# Side chain by side chain: a minibinder for an ArnR1-like protein

Our target is an ArnR1-like winged helix-turn-helix domain-containing protein from candidate division MSBL1.

Here is its sequence: MKLNEDRWDILSDILEPIYENESCNFSKLEKEMNLPTQKLKKYIAFLSGERYLDTENENGKKQVTITGRGRVLFRIVNLREKPEKESEVLAEK

And here is our starting minibinder, 80 residues long: SEEERFESRAERMEEMKELLEAKGEKAEKYSIETLEELIDIFETAIELYKEAGGDTESLIETLEKVRDKLKEVLERKRAQ

Predicted complex (target, then binder):
């Protein structure tokens, strides 16, 4: 079974708000991702197990913080093909 | 927290290698600028994994293999 593009797109979507804010509350991620809680927990466990994220439990609230490895992973996953033809607009004046 | 340990480390490593290898498989599709950026990212990743240690040698080997492939494609495109 090939475990690739759908899974990495979901991981990129999860990492994006954490990357932008350094950390994120798990409940906030749950609302924003519109994923079943069990599935989101599995993705977070994957990312935390490879040290792309750190998780902490603060007063019953799970906080997720991105690491240096996580930032590199996000850049790899989020890097997309750039169209080479996007600037064919020539100055006419 | 038991769910954070369900996936074996071997499974996590293999999935990461598949991600990295997919970037290499698509190397011919990337622009020169994208290849340069991706090579820089891969070199940074290699440094981070070497510093952290912890049984990541096969992942580092995959990173290096893909980085070399990206460099090979970049050289070919620059010669065009």
């Amino acid at each position: 079974m090939k475990l690739n593009e759908d899974r990495w797109d979901i991981l990129s979507d999860i990492l994006e708000p954490i990357y932008e804010n350094e950390s994120c509350n798990f409940s906030k991620l749950e609302k924003e991702m519109n994923l079943p809680t069990q599935k989101l927990k599995k993705y977070i466990a994957f990312l935390s197990g490879e040290r792309y994220l750190d998780t902490e439990n603060e007063n019953g609230k799970k906080q997720v913080t991105i690491t240096g490895r996580g930032r590199v992973l996000f850049r790899i996953v989020n890097l997309r093909e750039k169209p080479e033809k996007e600037s064919e607009v020539l100055a006419e004046k | 927290s038991e769910e954070e340990r369900f996936e074996s480390r071997a499974e996590r490593m293999e999935e990461m290698k598949e991600l990295l290898e997919a970037k290499g498989e698509k190397a011919e599709k990337y622009s020169i600028e994208t290849l340069e950026e991706l090579i820089d990212i891969f070199e940074t990743a290699i440094e981070l994994y070497k510093e952290a240690g912890g049984d990541t040698e096969s992942l580092i080997e995959t990173l290096e293999k893909v980085r070399d492939k990206l460099k090979e494609v970049l050289e070919r495109k620059r010669a065009q």

Every structure we look at is a model, and every binding outcome is computed rather than measured.

## E33D

We begin in the binder's second helix, shortening a glutamate to aspartate. The prediction places E33D level with the starting design, which remains our incumbent, the best design so far. Neither version settles into a reliable position on the target, so we have no contacts to compare.

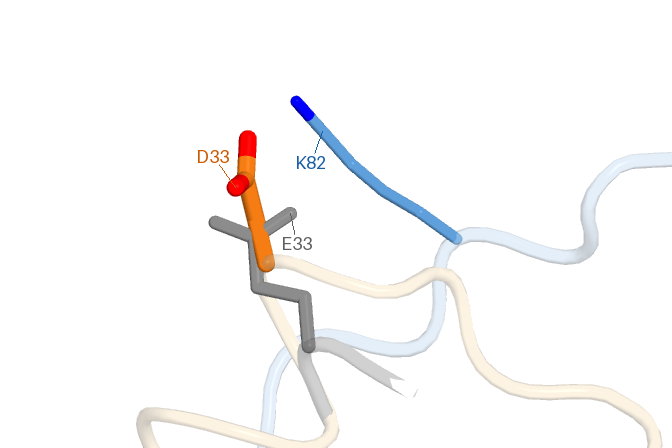
Binder replacement E33D near target K82, with the old side chain in gray, the new one in orange and the target in blue. Throughout, dashed lines are the polar contacts of just the one model drawn; the text counts only contacts that most of the models share.

## E37I

One turn along, we exchange a glutamate for a hydrophobic isoleucine. The E37I change is predicted to hurt binding. The binder's placement is uncertain both before and after, so contacts cannot tell us why. We keep E37.

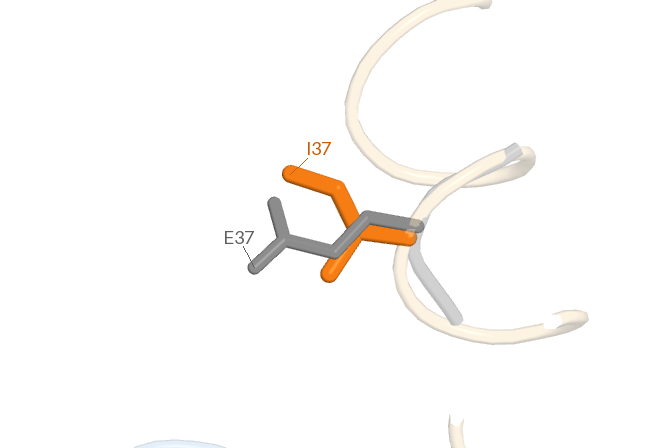
Binder replacement E37I, with the old binder laid onto the new pose and no target residue near enough to draw.

## I41A

Another turn along, we trim an isoleucine to alanine. The binder with I41A is expected to outbind the incumbent. We now have a credible complex, in which binder A41 rests against target R75. Alanine offers just a methyl group and sits comfortably in a helix, so a plausible reading is that it lets this helix approach where the branched isoleucine holds it off. This mutant becomes the incumbent.

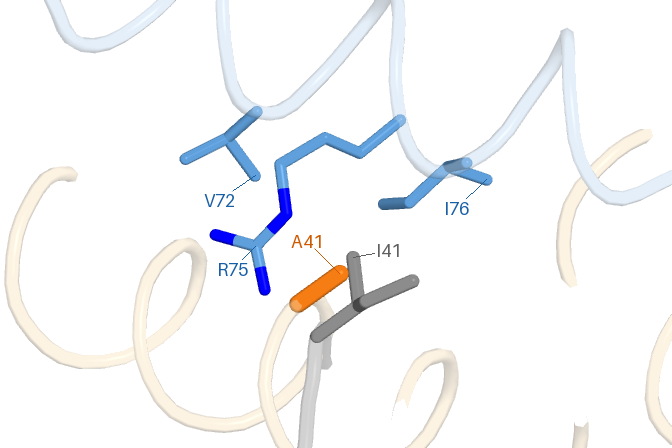
Binder replacement I41A beside target V72, R75 and I76.

## E3W

Now we put a tryptophan in the binder's N-terminal loop. With E3W, the modelled binder appears to hold the target about as tightly. The glutamate only grazes target K42, while the tryptophan lies against target K39. Elsewhere, binder L48 loses touch with target R69. The gain and loss may cancel, or this position may simply matter little. We keep E3.

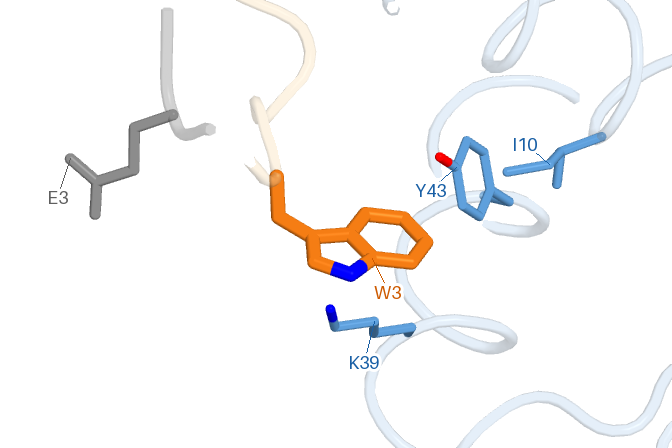
Binder replacement E3W with target I10, K39 and Y43, the old binder laid onto the new pose.

## R12V

In the binder's first helix, we replace an arginine with valine. The R12V mutant is predicted to bind about as well as the incumbent. The arginine leans on target F46 and forms a salt bridge with target E50; valine keeps only the F46 contact. Meanwhile binder E7 pairs with target R7, binder E37 meets target L79, and binder F6 leaves target Y43. The lost salt bridge seems dispensable, or at least easy to compensate for. The incumbent stays.

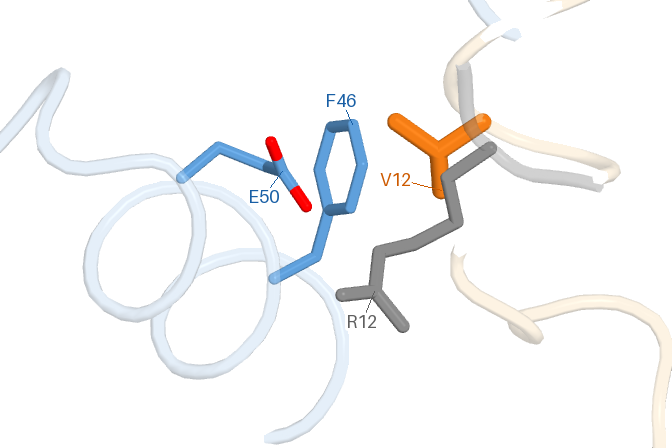
Binder replacement R12V facing target F46 and E50.

## E2Q

Back in the N-terminal loop, we turn a glutamate into its neutral amide. The calculation puts E2Q level with the incumbent. The glutamate just brushes target K39, and the glutamine finds no lasting partner. Binder L48 also slips away from target R69. With so marginal a contact, the charge probably contributes little, and we leave E2 alone.

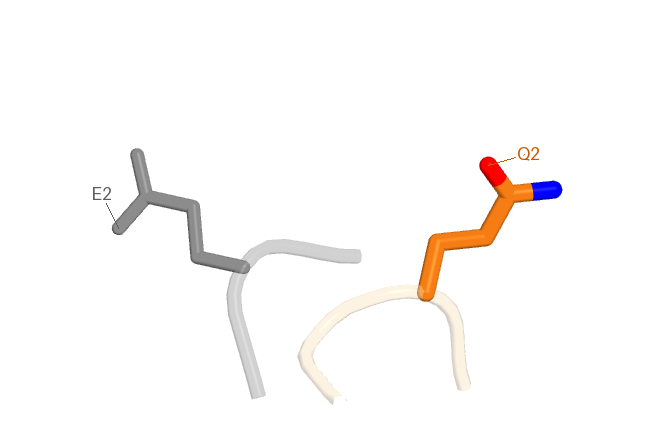
Binder replacement E2Q, with the old binder superimposed on the new pose and no target residue within drawing range.

## L19K

Next, a leucine in the first helix becomes lysine. The L19K change is predicted to hurt binding severely. In the incumbent, binder L19 sits against target W8; with lysine, the model can no longer place the binder reliably. Leucine is a natural partner for a broad aromatic ring, whereas lysine would presumably have to shed water from its charged tip to fit here. We keep L19.

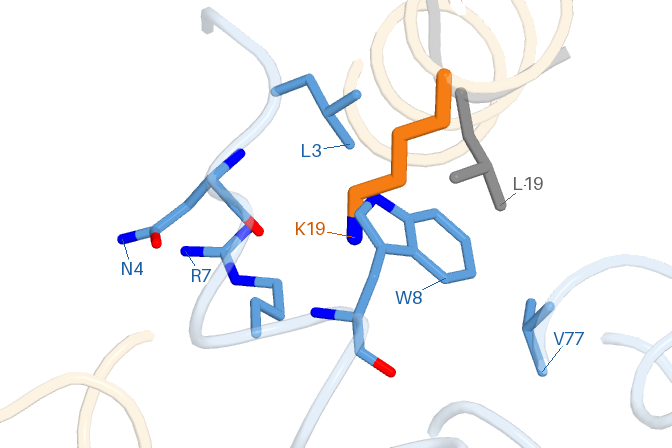
Binder replacement L19K, laid onto the earlier pose, with target L3, N4, R7, W8 and V77.

## L19E

What about the opposite charge at the same position? The binder with L19E is expected to underperform the incumbent by a wide margin. Again we give up the leucine's contact with target W8, and again no dependable complex emerges. Since both charges fare badly, we can infer that this spot needs a nonpolar side chain. The leucine stays.

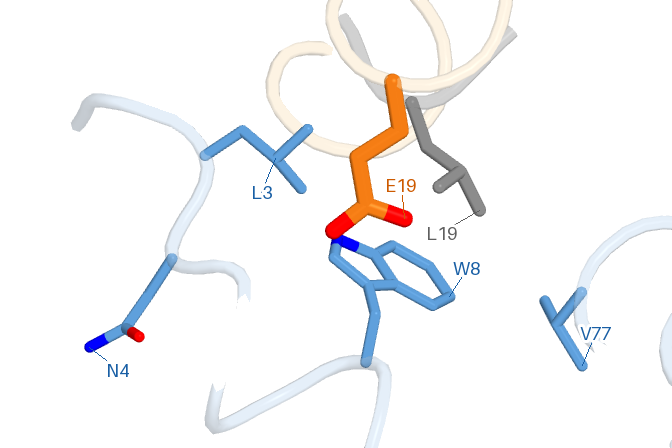
Binder replacement L19E, laid onto the earlier pose, with target L3, N4, W8 and V77.

## A52L

Late in the second helix, we enlarge an alanine to leucine. With A52L, the binder appears in the model to bind less tightly. The alanine makes only glancing contact with target R69, and the mutant has no well-defined placement. Perhaps the leucine crowds this edge of the interface, though we have no trustworthy contacts to confirm it. We keep A52.

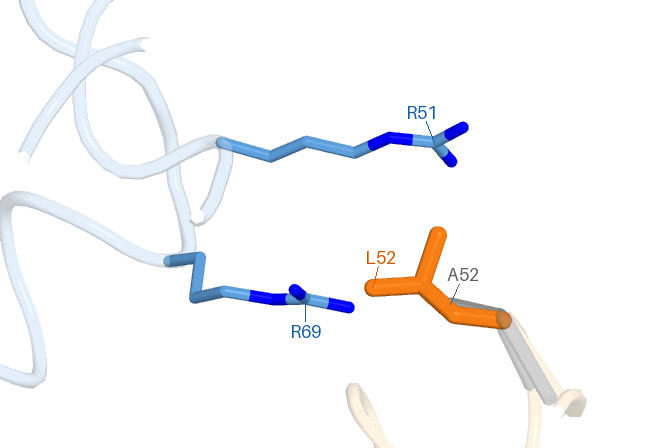
Binder replacement A52L, laid onto the earlier pose, near target R51 and R69.

## R12F

We return to binder position 12, this time with phenylalanine. The R12F mutant is predicted to bind far better than the incumbent. It gives up the salt bridge to target E50 and keeps the contact with target F46, while its ring also reaches target W8, Y52 and L73. Recall that valine, touching only F46, makes little difference. So the benefit probably comes from a ring that spans this largely aromatic patch.

The binder also shifts on the target. Binder E4 gains a backbone hydrogen bond with target Y43, and binder R5 takes over from F6 against that tyrosine, although it comes close to the like charge of target K42. We carry R12F forward alongside I41A.

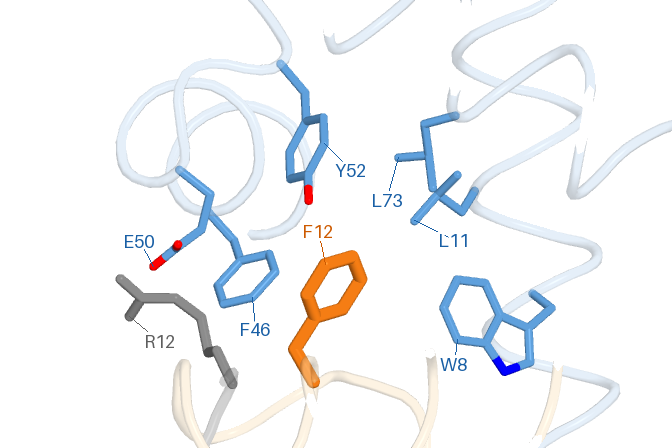
Binder replacement R12F among target W8, L11, F46, E50, Y52 and L73.

## Y49D

In the second helix, a tyrosine becomes aspartate. The prediction places Y49D below the incumbent. The tyrosine lies against target R69 and hydrogen-bonds to target Y52; the aspartate trades both for a salt bridge with R69. As the pose shifts, binder E4 moves onto target K42 and loses its bonds to target K39 and Y43, while binder R5 draws away from K42. The new charge pair apparently cannot repay the loss of the ring and those distant bonds. We keep Y49.

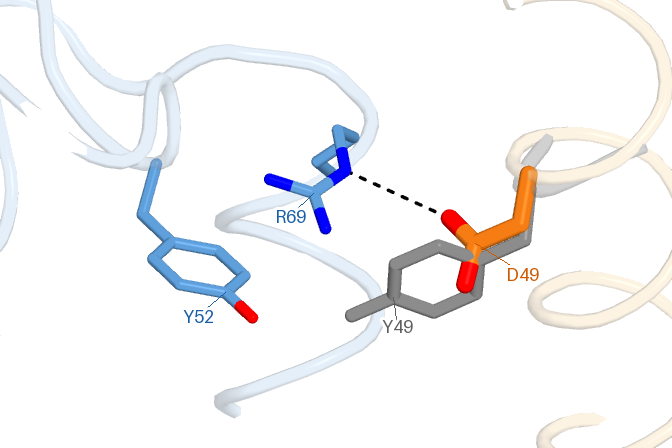
Binder replacement Y49D beside target Y52 and R69.

## F12I

Now we exchange the binder's phenylalanine at position 12 for isoleucine. The F12I change is computed to hurt binding badly. Isoleucine still touches target F46 but loses W8, Y52 and L73. The binder shifts too: its E4 gives up the bonds to target K39 and Y43, and its F6 returns to Y43. Like valine, isoleucine is hydrophobic yet meets only F46, which suggests that the ring's reach and flat shape are what count. F12 stays.

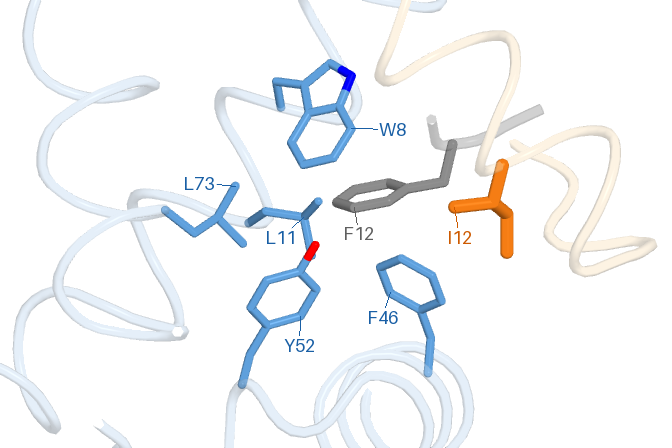
Binder replacement F12I among target W8, L11, F46, Y52 and L73.

## E3T

We revisit the N-terminal loop with a small, polar threonine. The binder with E3T is expected to roughly match the incumbent. In the current pose, binder E3 rests on target L3; threonine instead skims target K42, and binder F6 picks up target Y43. Neither tryptophan nor threonine makes much difference here, so the position looks tolerant. We keep the glutamate.

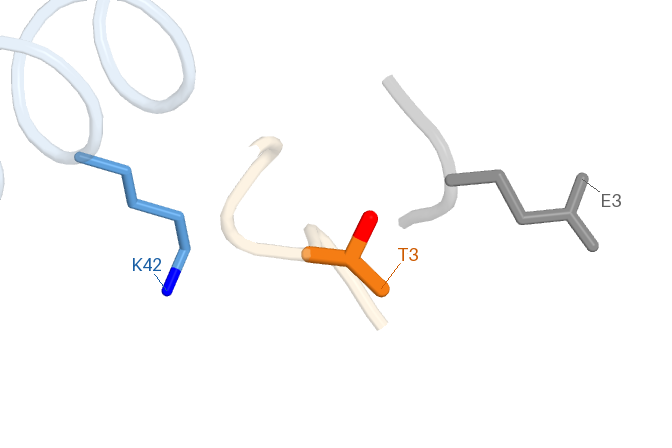
Binder replacement E3T near target K42, with the old binder laid onto the new pose.

## R9K

In the first helix, we swap one positive side chain for another. With R9K, the modelled binder appears to bind about as tightly. Lysine stays in contact with target E50 but lacks the arginine's salt bridge, and binder E15 loses a hydrogen bond to target N4. Once again a salt bridge to E50 seems to be worth little, perhaps because water competes for these charges. The incumbent is unchanged.

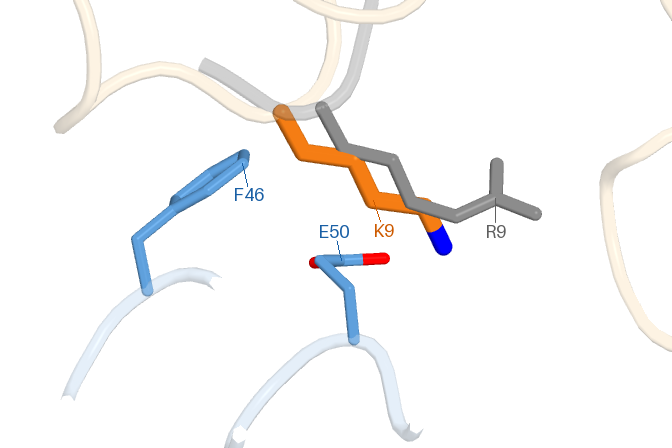
Binder replacement R9K next to target F46 and E50.

## K23I

Further along that helix, a lysine becomes isoleucine. The K23I mutant is predicted to bind better than the incumbent. The lysine touches target I76 and R80 and hydrogen-bonds to the backbone of I76, whereas isoleucine retains only R80. These local contacts alone don't explain the gain.

Elsewhere, binder Y30 gains a hydrogen bond to the backbone of target R80, and binder A41 reaches target I76, while binder E15 and L20 let go of target W8 and I76, respectively. The helices may be seating better, or it may help to remove a charge from beside a nonpolar residue. We carry K23I forward.

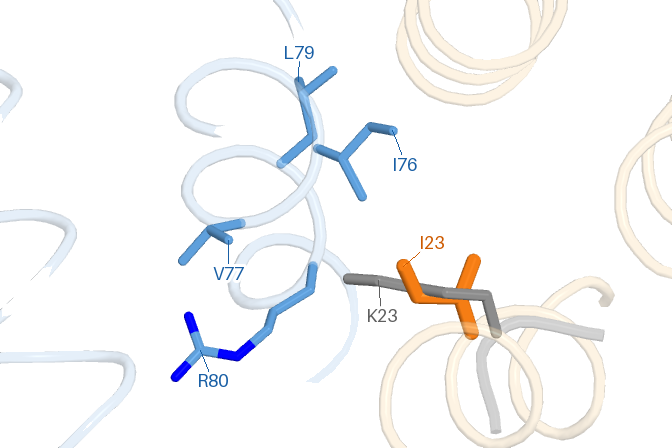
Binder replacement K23I with target I76, V77, L79 and R80.

## Y49F

At binder position 49, we now remove only the tyrosine's hydroxyl. The calculation places Y49F level with the incumbent. The ring still lies against target R69, the hydrogen bond to target Y52 disappears, and binder S31 gains one to target E86. Set beside the aspartate mutant, this suggests that the ring matters more than its hydroxyl. We retain Y49.

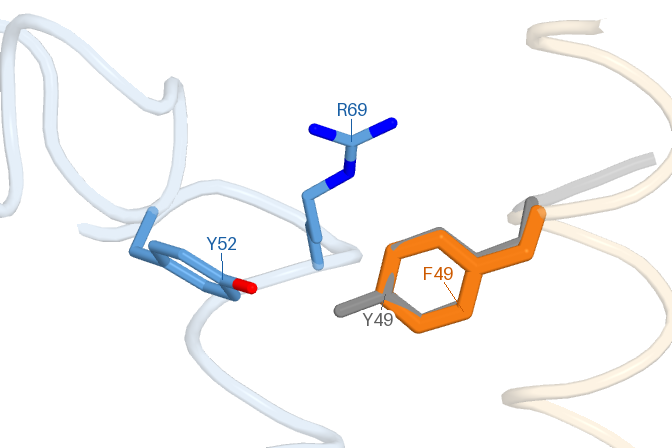
Binder replacement Y49F beside target Y52 and R69.

## I41A, R12F and K23I together

Our best design overall carries these three replacements. It has a confidently modelled interface and is predicted to bind far better than the start.

Here is its sequence: SEEERFESRAEFMEEMKELLEAIGEKAEKYSIETLEELIDAFETAIELYKEAGGDTESLIETLEKVRDKLKEVLERKRAQ

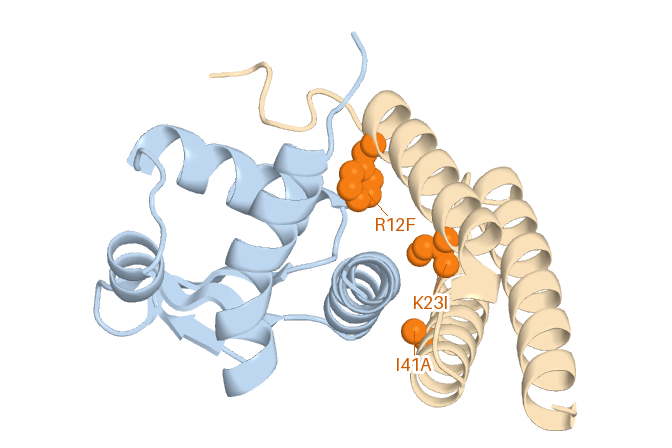
The whole final complex, with the target in pale blue, the binder in pale orange and the side chains that differ from the start as orange spheres.

So what does this target want from a binder? Above all, the predictions favor a nonpolar face on the first helix. Binder position 12 does best with an aromatic ring, which in the final complex meets target W8, F46 and Y52. Binder L19 covers target W8 and R80, and I23 extends that face along R80. Between F12 and L19, binder M16 touches target W8 and L73, though no mutant tests it.

On the second helix, the predictions favor a small side chain at binder position 41, against target R75 and I76, and an aromatic ring at 49, against target R69, with or without a hydroxyl. Binder L38, F42, T44 and A45, also untested, line up along target L79, I76 and V72. Salt bridges join binder E4, R9, E11 and D40 to target K39, E50, R7 and R75, respectively, but the one to E50 looks expendable, and binder positions 2 and 3 tolerate the replacements we have seen.

The predictions argue against a charge of either sign at binder position 19, a branched aliphatic side chain in place of the ring at 12, extra bulk at 41 or 52, and trading the ring at 49 for a short acid, even one that makes a salt bridge.